Scientist: The target is a DUF1997 domain-containing protein from Pseudomonadota, possibly a single domain of it: MSDFPHKQFNGKLYKFEHLAPMRMKVPLNALGTNIIDMHVTFGCHCFTEQFDDTRHRTQHRYSYQGELRAFNVLRYECSLQLPTVMQSMLKGVIYNAEESYTYAAHVTLPLLQGSPIYSVFFGLEKDRVAKVPAVRMFVKSAYLKPLVAKTNAQSWRFVSLAGQIAGVFPPKEKKPRPTKKKKKAP

The starting design is a minibinder of 88 residues: ETRAQRFLKAFADEYAGMSNAEFERIMRAVSPKNLTPRRRRQIRRALKRYRAVKARVERLGGGASPALRRRKERAQLALGRLLVHIFQ

Computed backbone of the complex, before any changes:
Amino acid sequence: MSDFPHKQFNGKLYKFEHLAPMRMKVPLNALGTNIIDMHVTFGCHCFTEQFDDTRHRTQHRYSYQGELRAFNVLRYECSLQLPTVMQSMLKGVIYNAEESYTYAAHVTLPLLQGSPIYSVFFGLEKDRVAKVPAVRMFVKSAYLKPLVAKTNAQSWRFVSLAGQIAGVFPPKEKKPRPTKKKKKAP
Amino acid sequence: ETRAQRFLKAFADEYAGMSNAEFERIMRAVSPKNLTPRRRRQIRRALKRYRAVKARVERLGGGASPALRRRKERAQLALGRLLVHIFQ
């Protein structure tokens, strides 16, 4: 059951049952014989944005755990697909985000003729309470981003990083450097 | 109301609610490959139209006629359809 109170906005009631904590099995190999558990929780930034007095009114207010945010209908509509997106992320690549201890996944939402890019920002840590190898994911935020210049941030396959964090894989070894290194001028 | 229509309306409201400065910042950040000058002009015109009719409906509240509400919805969807091209 979701902890998020329902939101009345413009005469409609918005519920957040789709953002209830969820548990998943994460196969670490193709045969599915090496599996870890993952406990996923979602933050309210998945359907809210920073409150801005010039753009928002009282009806936008959403307070959760001492934070005042503004309810955002576009983020909400996208968040309805977050449980499905969690499954597709298991098979993909993730990147370092600019925020500390944060990773990003960029996935396509199948809508209309265009396929919007949905960016999911999350933390990932070892689940030390579980009796089996497990990780905890906190989905910090998720929203649509326009296509912009490609990042050169470090990346991993999701299962490689999750297996490392769960303690199933050894720490990732440093890749060999090319025989000639480029020098960058400031 | 279809899921696609809900997304289109949400797109339109997101852009109608942002400042002109933020809107133009986004328009500059989107690659010309994704958004031609013609498409940019179409989006700007559609945004202006939707903002105008939305503001009129909001001022009238319950006094807004069904015809005006339909005009608002058409403008909203037209803007949303154009905005989808930003997300390529």
């Amino acid at each position: 059951m979701s902890d998020f109170p329902h939101k009345q906005f413009n005469g409609k009631l918005y519920k957040f049952e789709h953002l209830a904590p969820m548990r998943m099995k994460v196969p670490l190999n193709a045969l599915g014989t090496n599996i870890i558990d993952m406990h996923v929780t979602f933050g309210c930034h998945c359907f809210t944005e920073q409150f801005d007095d010039t753009r928002h009114r009282t009806q936008h207010r959403y307070s959760y755990q001492g934070e005042l945010r503004a309810f955002n209908v576009l983020r909400y509509e996208c968040s309805l697909q977050l449980p499905t997106v969690m499954q597709s992320m298991l098979k993909g690549v993730i990147y370092n985000a600019e925020e500390s201890y944060t990773y990003a996944a960029h996935v396509t939402l199948p809508l209309l003729q265009g396929s919007p890019i949905y960016s999911v920002f999350f933390g990932l840590e070892k689940d030390r309470v579980a009796k089996v190898p497990a990780v905890r994911m906190f989905v910090k935020s998720a929203y649509l981003k326009p296509l912009v210049a490609k990042t050169n941030a470090q990346s991993w396959r999701f299962v490689s990083l999750a297996g490392q964090i769960a303690g199933v894989f050894p720490p990732k070894e440093k890749k060999p450097r090319p025989t000639k290194k480029k020098k960058k001028a400031p | 109301e279809t899921r696609a229509q809900r997304f289109l309306k949400a797109f339109a409201d997101e852009y109608a609610g942002m400042s002109n400065a933020e809107f133009e910042r986004i328009m500059r950040a989107v690659s010309p490959k994704n958004l031609t000058p013609r498409r940019r002009r179409q989006i700007r015109r559609a945004l202006k139209r939707y903002r105008a009719v939305k503001a009129r409906v909001e001022r009238l509240g319950g006094g807004a006629s069904p015809a005006l509400r339909r005009r608002k919805e058409r403008a909203q969807l037209a803007l949303g359809r154009l905005l989808v091209h930003i997300f390529q």

How does it sit on the target?

Colleague: All structures and binding outcomes here are computed predictions, not laboratory measurements. The binder's helix 1 lies against a helical stretch of the target. Its R6 forms a salt bridge with target E77, and its F7 rests on E77, C78 and L111. Binder A10 meets target V73 and L74, while F11 spans target L74 and L144. Binder E14 hydrogen-bonds to target N72 and touches L74, near the like charge of E49. Binder F87, in helix 4, lies against target P116, L144, K145 and P146, and binder V30 and I86 also touch P146.

Scientist: What does F7->V do in the binder's helix 1?

Colleague: Predicted affinity rises, and this variant becomes the working design. Valine keeps target E77 but trades C78 and L111 for L112. Binder A4 now reaches target L111, and binder F87 gains a backbone hydrogen bond with target I117, although E14 leaves target L74. A smaller side chain may let the whole binder settle more comfortably.

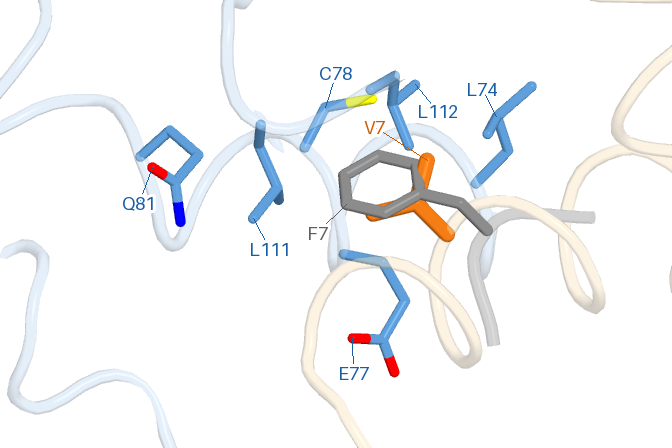
F7->V, with the old side chain gray, the new one orange, and target residues including E77, C78, L111 and L112 blue. Only one of the repeated predictions is pictured each time, with dashes for its possible hydrogen bonds; the text follows the consensus of the predictions, so the two can differ.

Scientist: And A10->I, a turn along that helix?

Colleague: Predicted affinity falls sharply, so alanine stays. Isoleucine retains target V73 and L74 and adds E77, while binder I86 picks up target P146. The added contacts don't explain the loss, but a bulky, beta-branched residue may fit poorly between closely set helices.

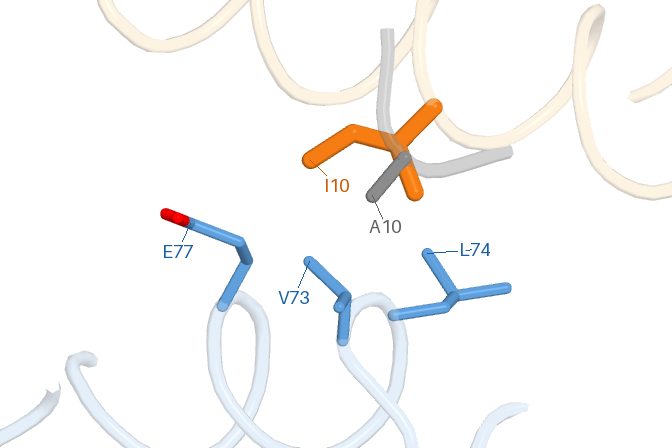
A10->I beside target V73, L74 and E77.

Scientist: How does A4->W fare, near the start of helix 1?

Colleague: It is far inferior by the score. Tryptophan touches target L111 as alanine does, but binder L8 loses target L112. The large ring may prop the helix away from that loop.

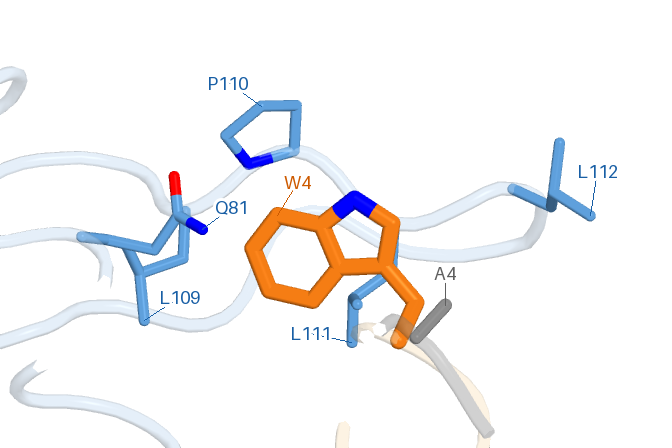
A4->W with target Q81 and L109 through L112.

Scientist: What about A10->Y?

Colleague: Predicted affinity is much lower. Tyrosine keeps target L74 but exchanges V73 for L144, hydrogen-bonding to its backbone. The binder shifts, and its E14, V84 and F87 lose their respective links to target N72, P116 and I117. Accommodating the ring seems to disturb both interface helices.

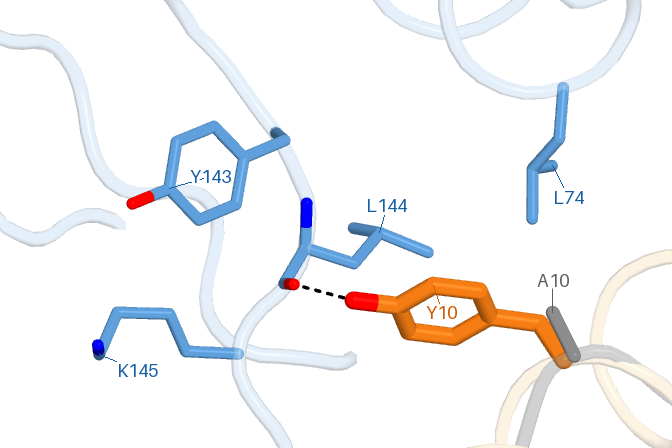
A10->Y near target L74, Y143, L144 and K145, with the old binder overlaid on the new pose.

Scientist: What follows from reversing a charge in helix 3 with R38->E?

Colleague: Predicted affinity is about the same, and arginine stays. Neither side chain has a lasting contact with the target. Two like-charge pairings disappear, binder R6 with target K12 and binder E14 with target E49, without evident benefit.

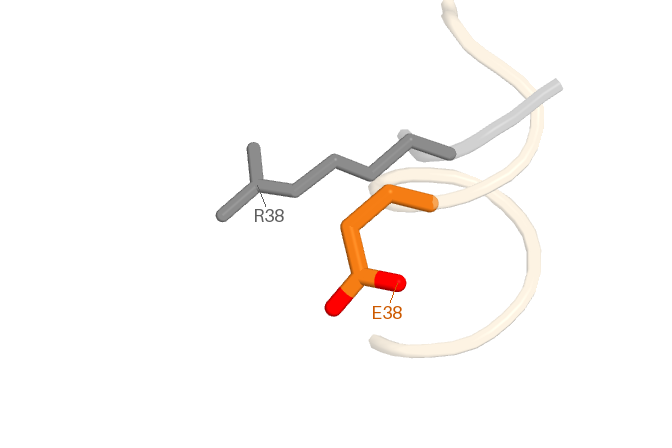
R38->E, with no target residue close enough to draw.

Scientist: And S31->Y, in a binder loop?

Colleague: That swap is predicted to be harmful and is dropped. Serine has no consistent partner, and tyrosine only grazes target V148. The contacts offer no clear cause, though the loop may prefer a small polar residue.

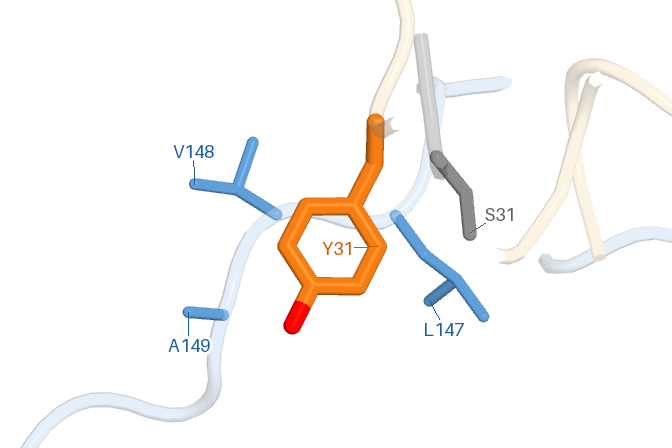
S31->Y near target L147, V148 and A149.

Scientist: What happens with R3->K in helix 1?

Colleague: It is predicted to be harmless, but brings no gain and isn't kept. Both residues lean on target L111, and both have a long carbon chain ending in a positive charge, which probably makes them interchangeable here.

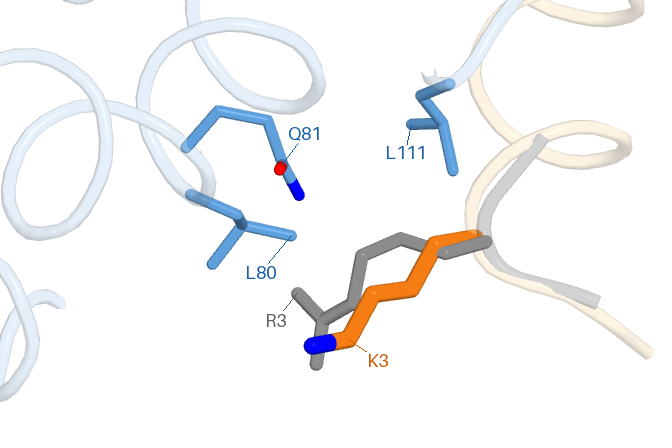
R3->K with target L80, Q81 and L111.

Scientist: How about F87->Y in helix 4?

Colleague: Predicted affinity increases, and Y87 joins V7 in the working design. Tyrosine preserves the backbone hydrogen bond with target I117 and the packing against L144, K145 and P146, though P116 drops out in this comparison. Binder E14 regains target L74. The added hydroxyl shows no hydrogen bond of its own, so the source of the gain is uncertain.

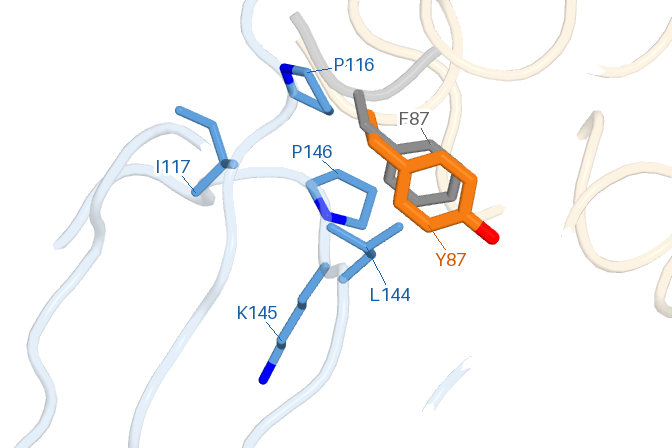
F87->Y among target P116, I117, L144, K145 and P146.

Scientist: And Y87->K at that same position?

Colleague: Predicted affinity decreases steeply, so tyrosine remains. Lysine merely brushes target S115, giving up the ring's packing and the I117 bond. Binder L8 and V84 lose target L112 and G114 respectively, and binder Q88 moves its hydrogen bond from the backbone of target G114 to that of V148. A flexible, charged chain apparently cannot replace a broad ring on this surface.

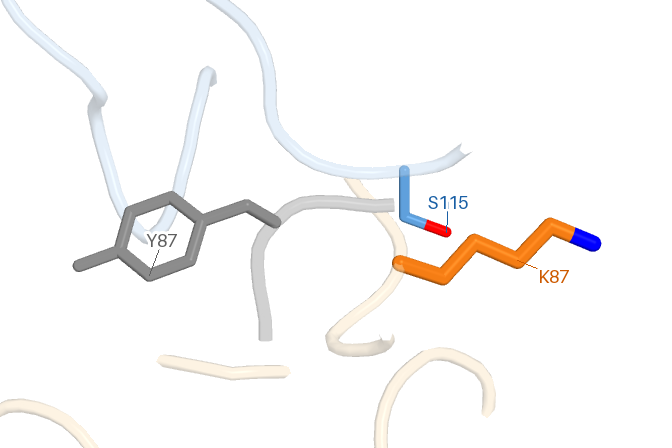
Y87->K near target S115, with the old binder overlaid on the new pose.

Scientist: What does A10->E do?

Colleague: It is predicted to be very harmful. Glutamate still touches target V73 and L74, but binder R6 no longer packs against target E77. Placing a larger, negative side chain against two hydrophobic residues, with acidic E77 nearby, is probably costly.

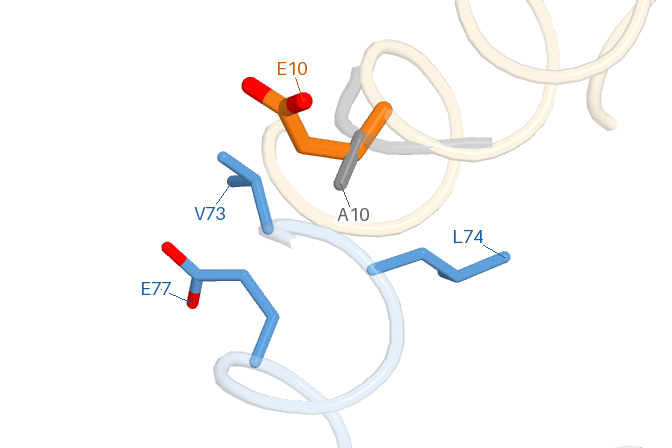
A10->E facing target V73, L74 and E77.

Scientist: What about M27->L in helix 2?

Colleague: Predicted affinity hardly moves, and the working design keeps methionine. Neither residue engages the target consistently, so this exchange of hydrophobic side chains appears to lie outside the interface.

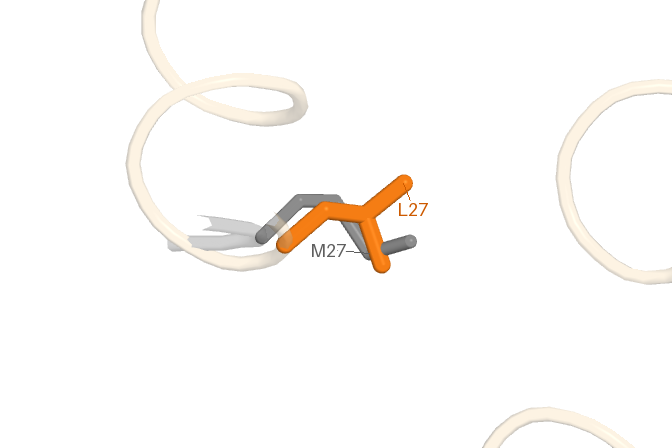
M27->L, with no target residue within drawing range.

Scientist: How does F11->L fare, back in helix 1?

Colleague: It is superior by the score and is carried forward with V7 and Y87. Phenylalanine touches both target L74 and L144, whereas leucine touches only L74. Losing a contact doesn't itself explain a gain. Perhaps an aliphatic side chain fits against L74 more easily than a rigid ring does.

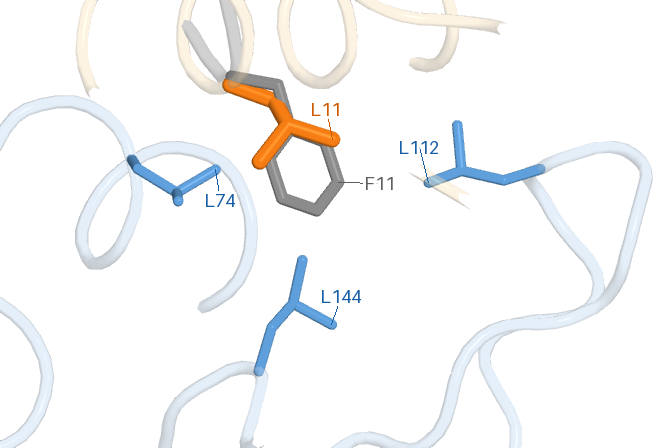
F11->L with target L74, L112 and L144.

Scientist: And L11->H?

Colleague: Predicted affinity falls a long way, so leucine stays. Histidine also contacts target L74, which suggests that chemistry makes the difference. Its polar ring would give up water beside a leucine that offers no side-chain hydrogen bond in return.

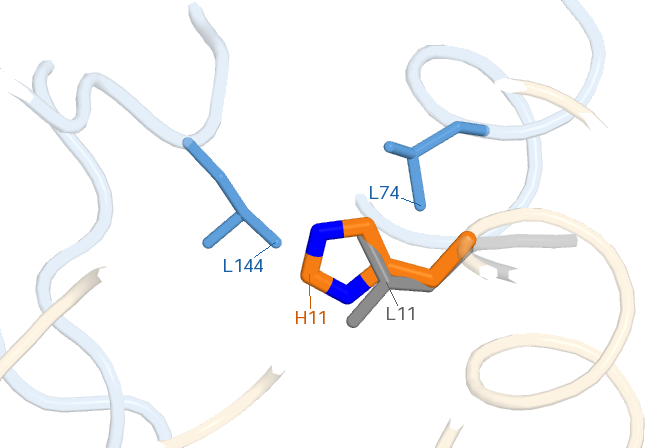
L11->H beside target L74, L112 and L144.

Scientist: What comes of V84->Y in helix 4?

Colleague: Predicted affinity is lower, and valine is retained. Valine rests on target P116, while tyrosine adds L112 and S115 and hydrogen-bonds to the backbones of Q113 and S115. Meanwhile binder A4 moves from target L111 to L112, and binder V7 does the reverse. That rearrangement against helix 1 may cost more than the new bonds return.

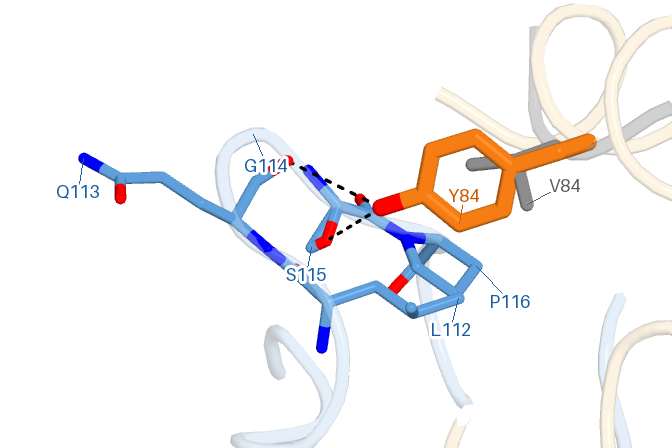
V84->Y along the target loop from L112 to P116.

Scientist: How does A10->L compare with the working design?

Colleague: It is inferior by the score and is set aside. Leucine adds target E77 to alanine's V73 and L74, and binder I86 gains a backbone hydrogen bond with target L147, but binder V7 loses E77. Leucine is hydrophobic and suits helices, so size is the likeliest problem it shares with isoleucine, tyrosine and glutamate here.

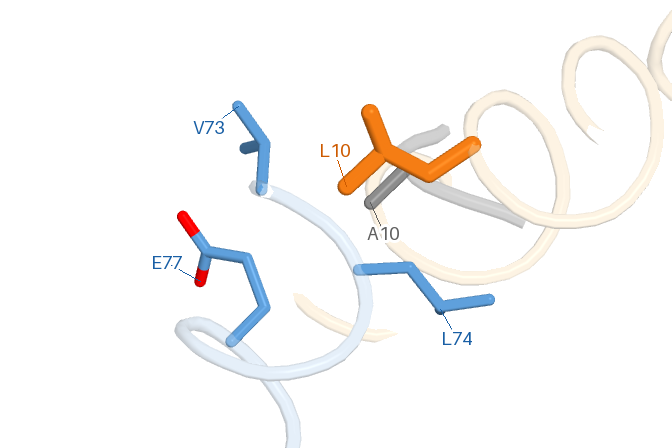
A10->L against target V73, L74 and E77.

Scientist: And the loop swap V30->M?

Colleague: Predicted affinity is essentially unchanged, so valine stays. Methionine turns a glancing touch on target L147 into fuller packing. Any benefit may be offset by the cost of ordering a flexible side chain.

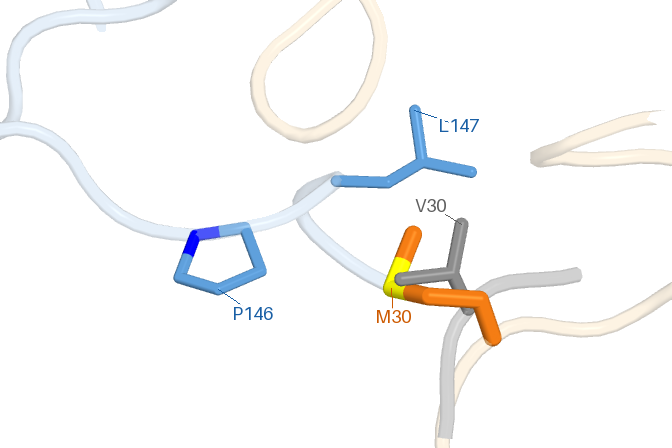
V30->M near target P146 and L147.

Scientist: What about L11->M?

Colleague: The two are about level by the score, and leucine is kept. Methionine lies against target L74 just as leucine does, consistent with a position that prefers a nonpolar side chain without a ring.

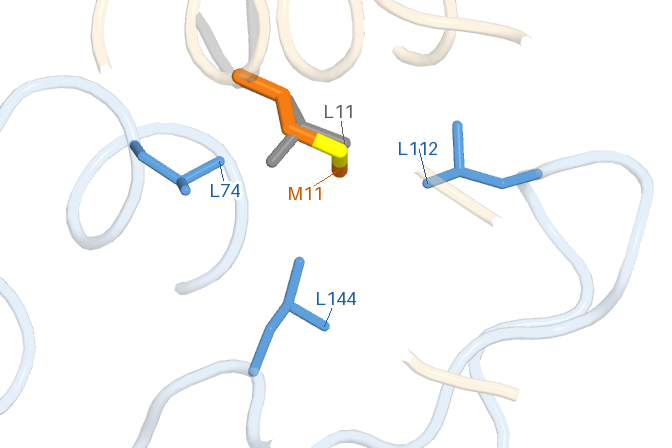
L11->M with target L74, L112 and L144.

Scientist: Which design is best overall?

Colleague: The one carrying F7->V + F11->L + F87->Y. Its predicted affinity is far higher than the starting design's, and its interface is modelled with confidence. Its sequence is: ETRAQRVLKALADEYAGMSNAEFERIMRAVSPKNLTPRRRRQIRRALKRYRAVKARVERLGGGASPALRRRKERAQLALGRLLVHIYQ

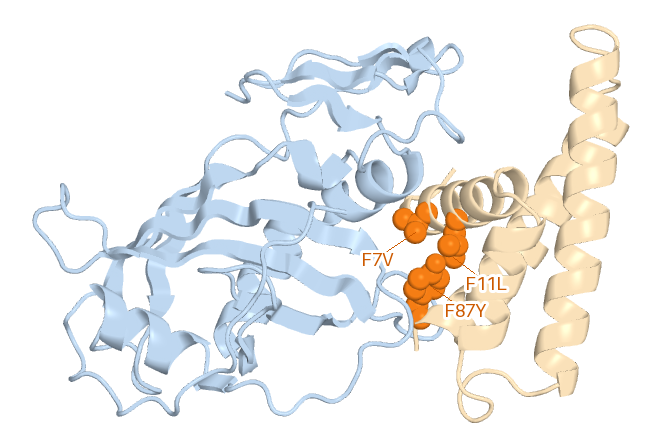
The whole final complex, with the target pale blue, the binder pale orange, and the changed side chains V7, L11 and Y87 as orange spheres.

Scientist: So what does this target want from a binder?

Colleague: The predictions favor a compact, nonpolar face on helix 1. That means valine at 7 against target E77 and L112, alanine at 10 against target V73 and L74, and leucine or methionine at 11 against L74. Flanking them, binder R6 forms a salt bridge with target E77 and binder E14 hydrogen-bonds to target N72, though no variant tests either position.

On helix 4 they favor an aromatic ring at 87, preferably tyrosine. In the final model it lies against target P116, L144, K145 and P146 while its backbone pairs with I117.

They disfavor all the larger residues tried at binder position 10, as well as tryptophan at 4, histidine at 11, lysine at 87, and tyrosine at 31 or 84. The swaps at 3, 27, 30 and 38 make little difference. Added contacts alone are a poor guide to predicted affinity here, and the favored side chains seem to be those that let both helices sit against the target together.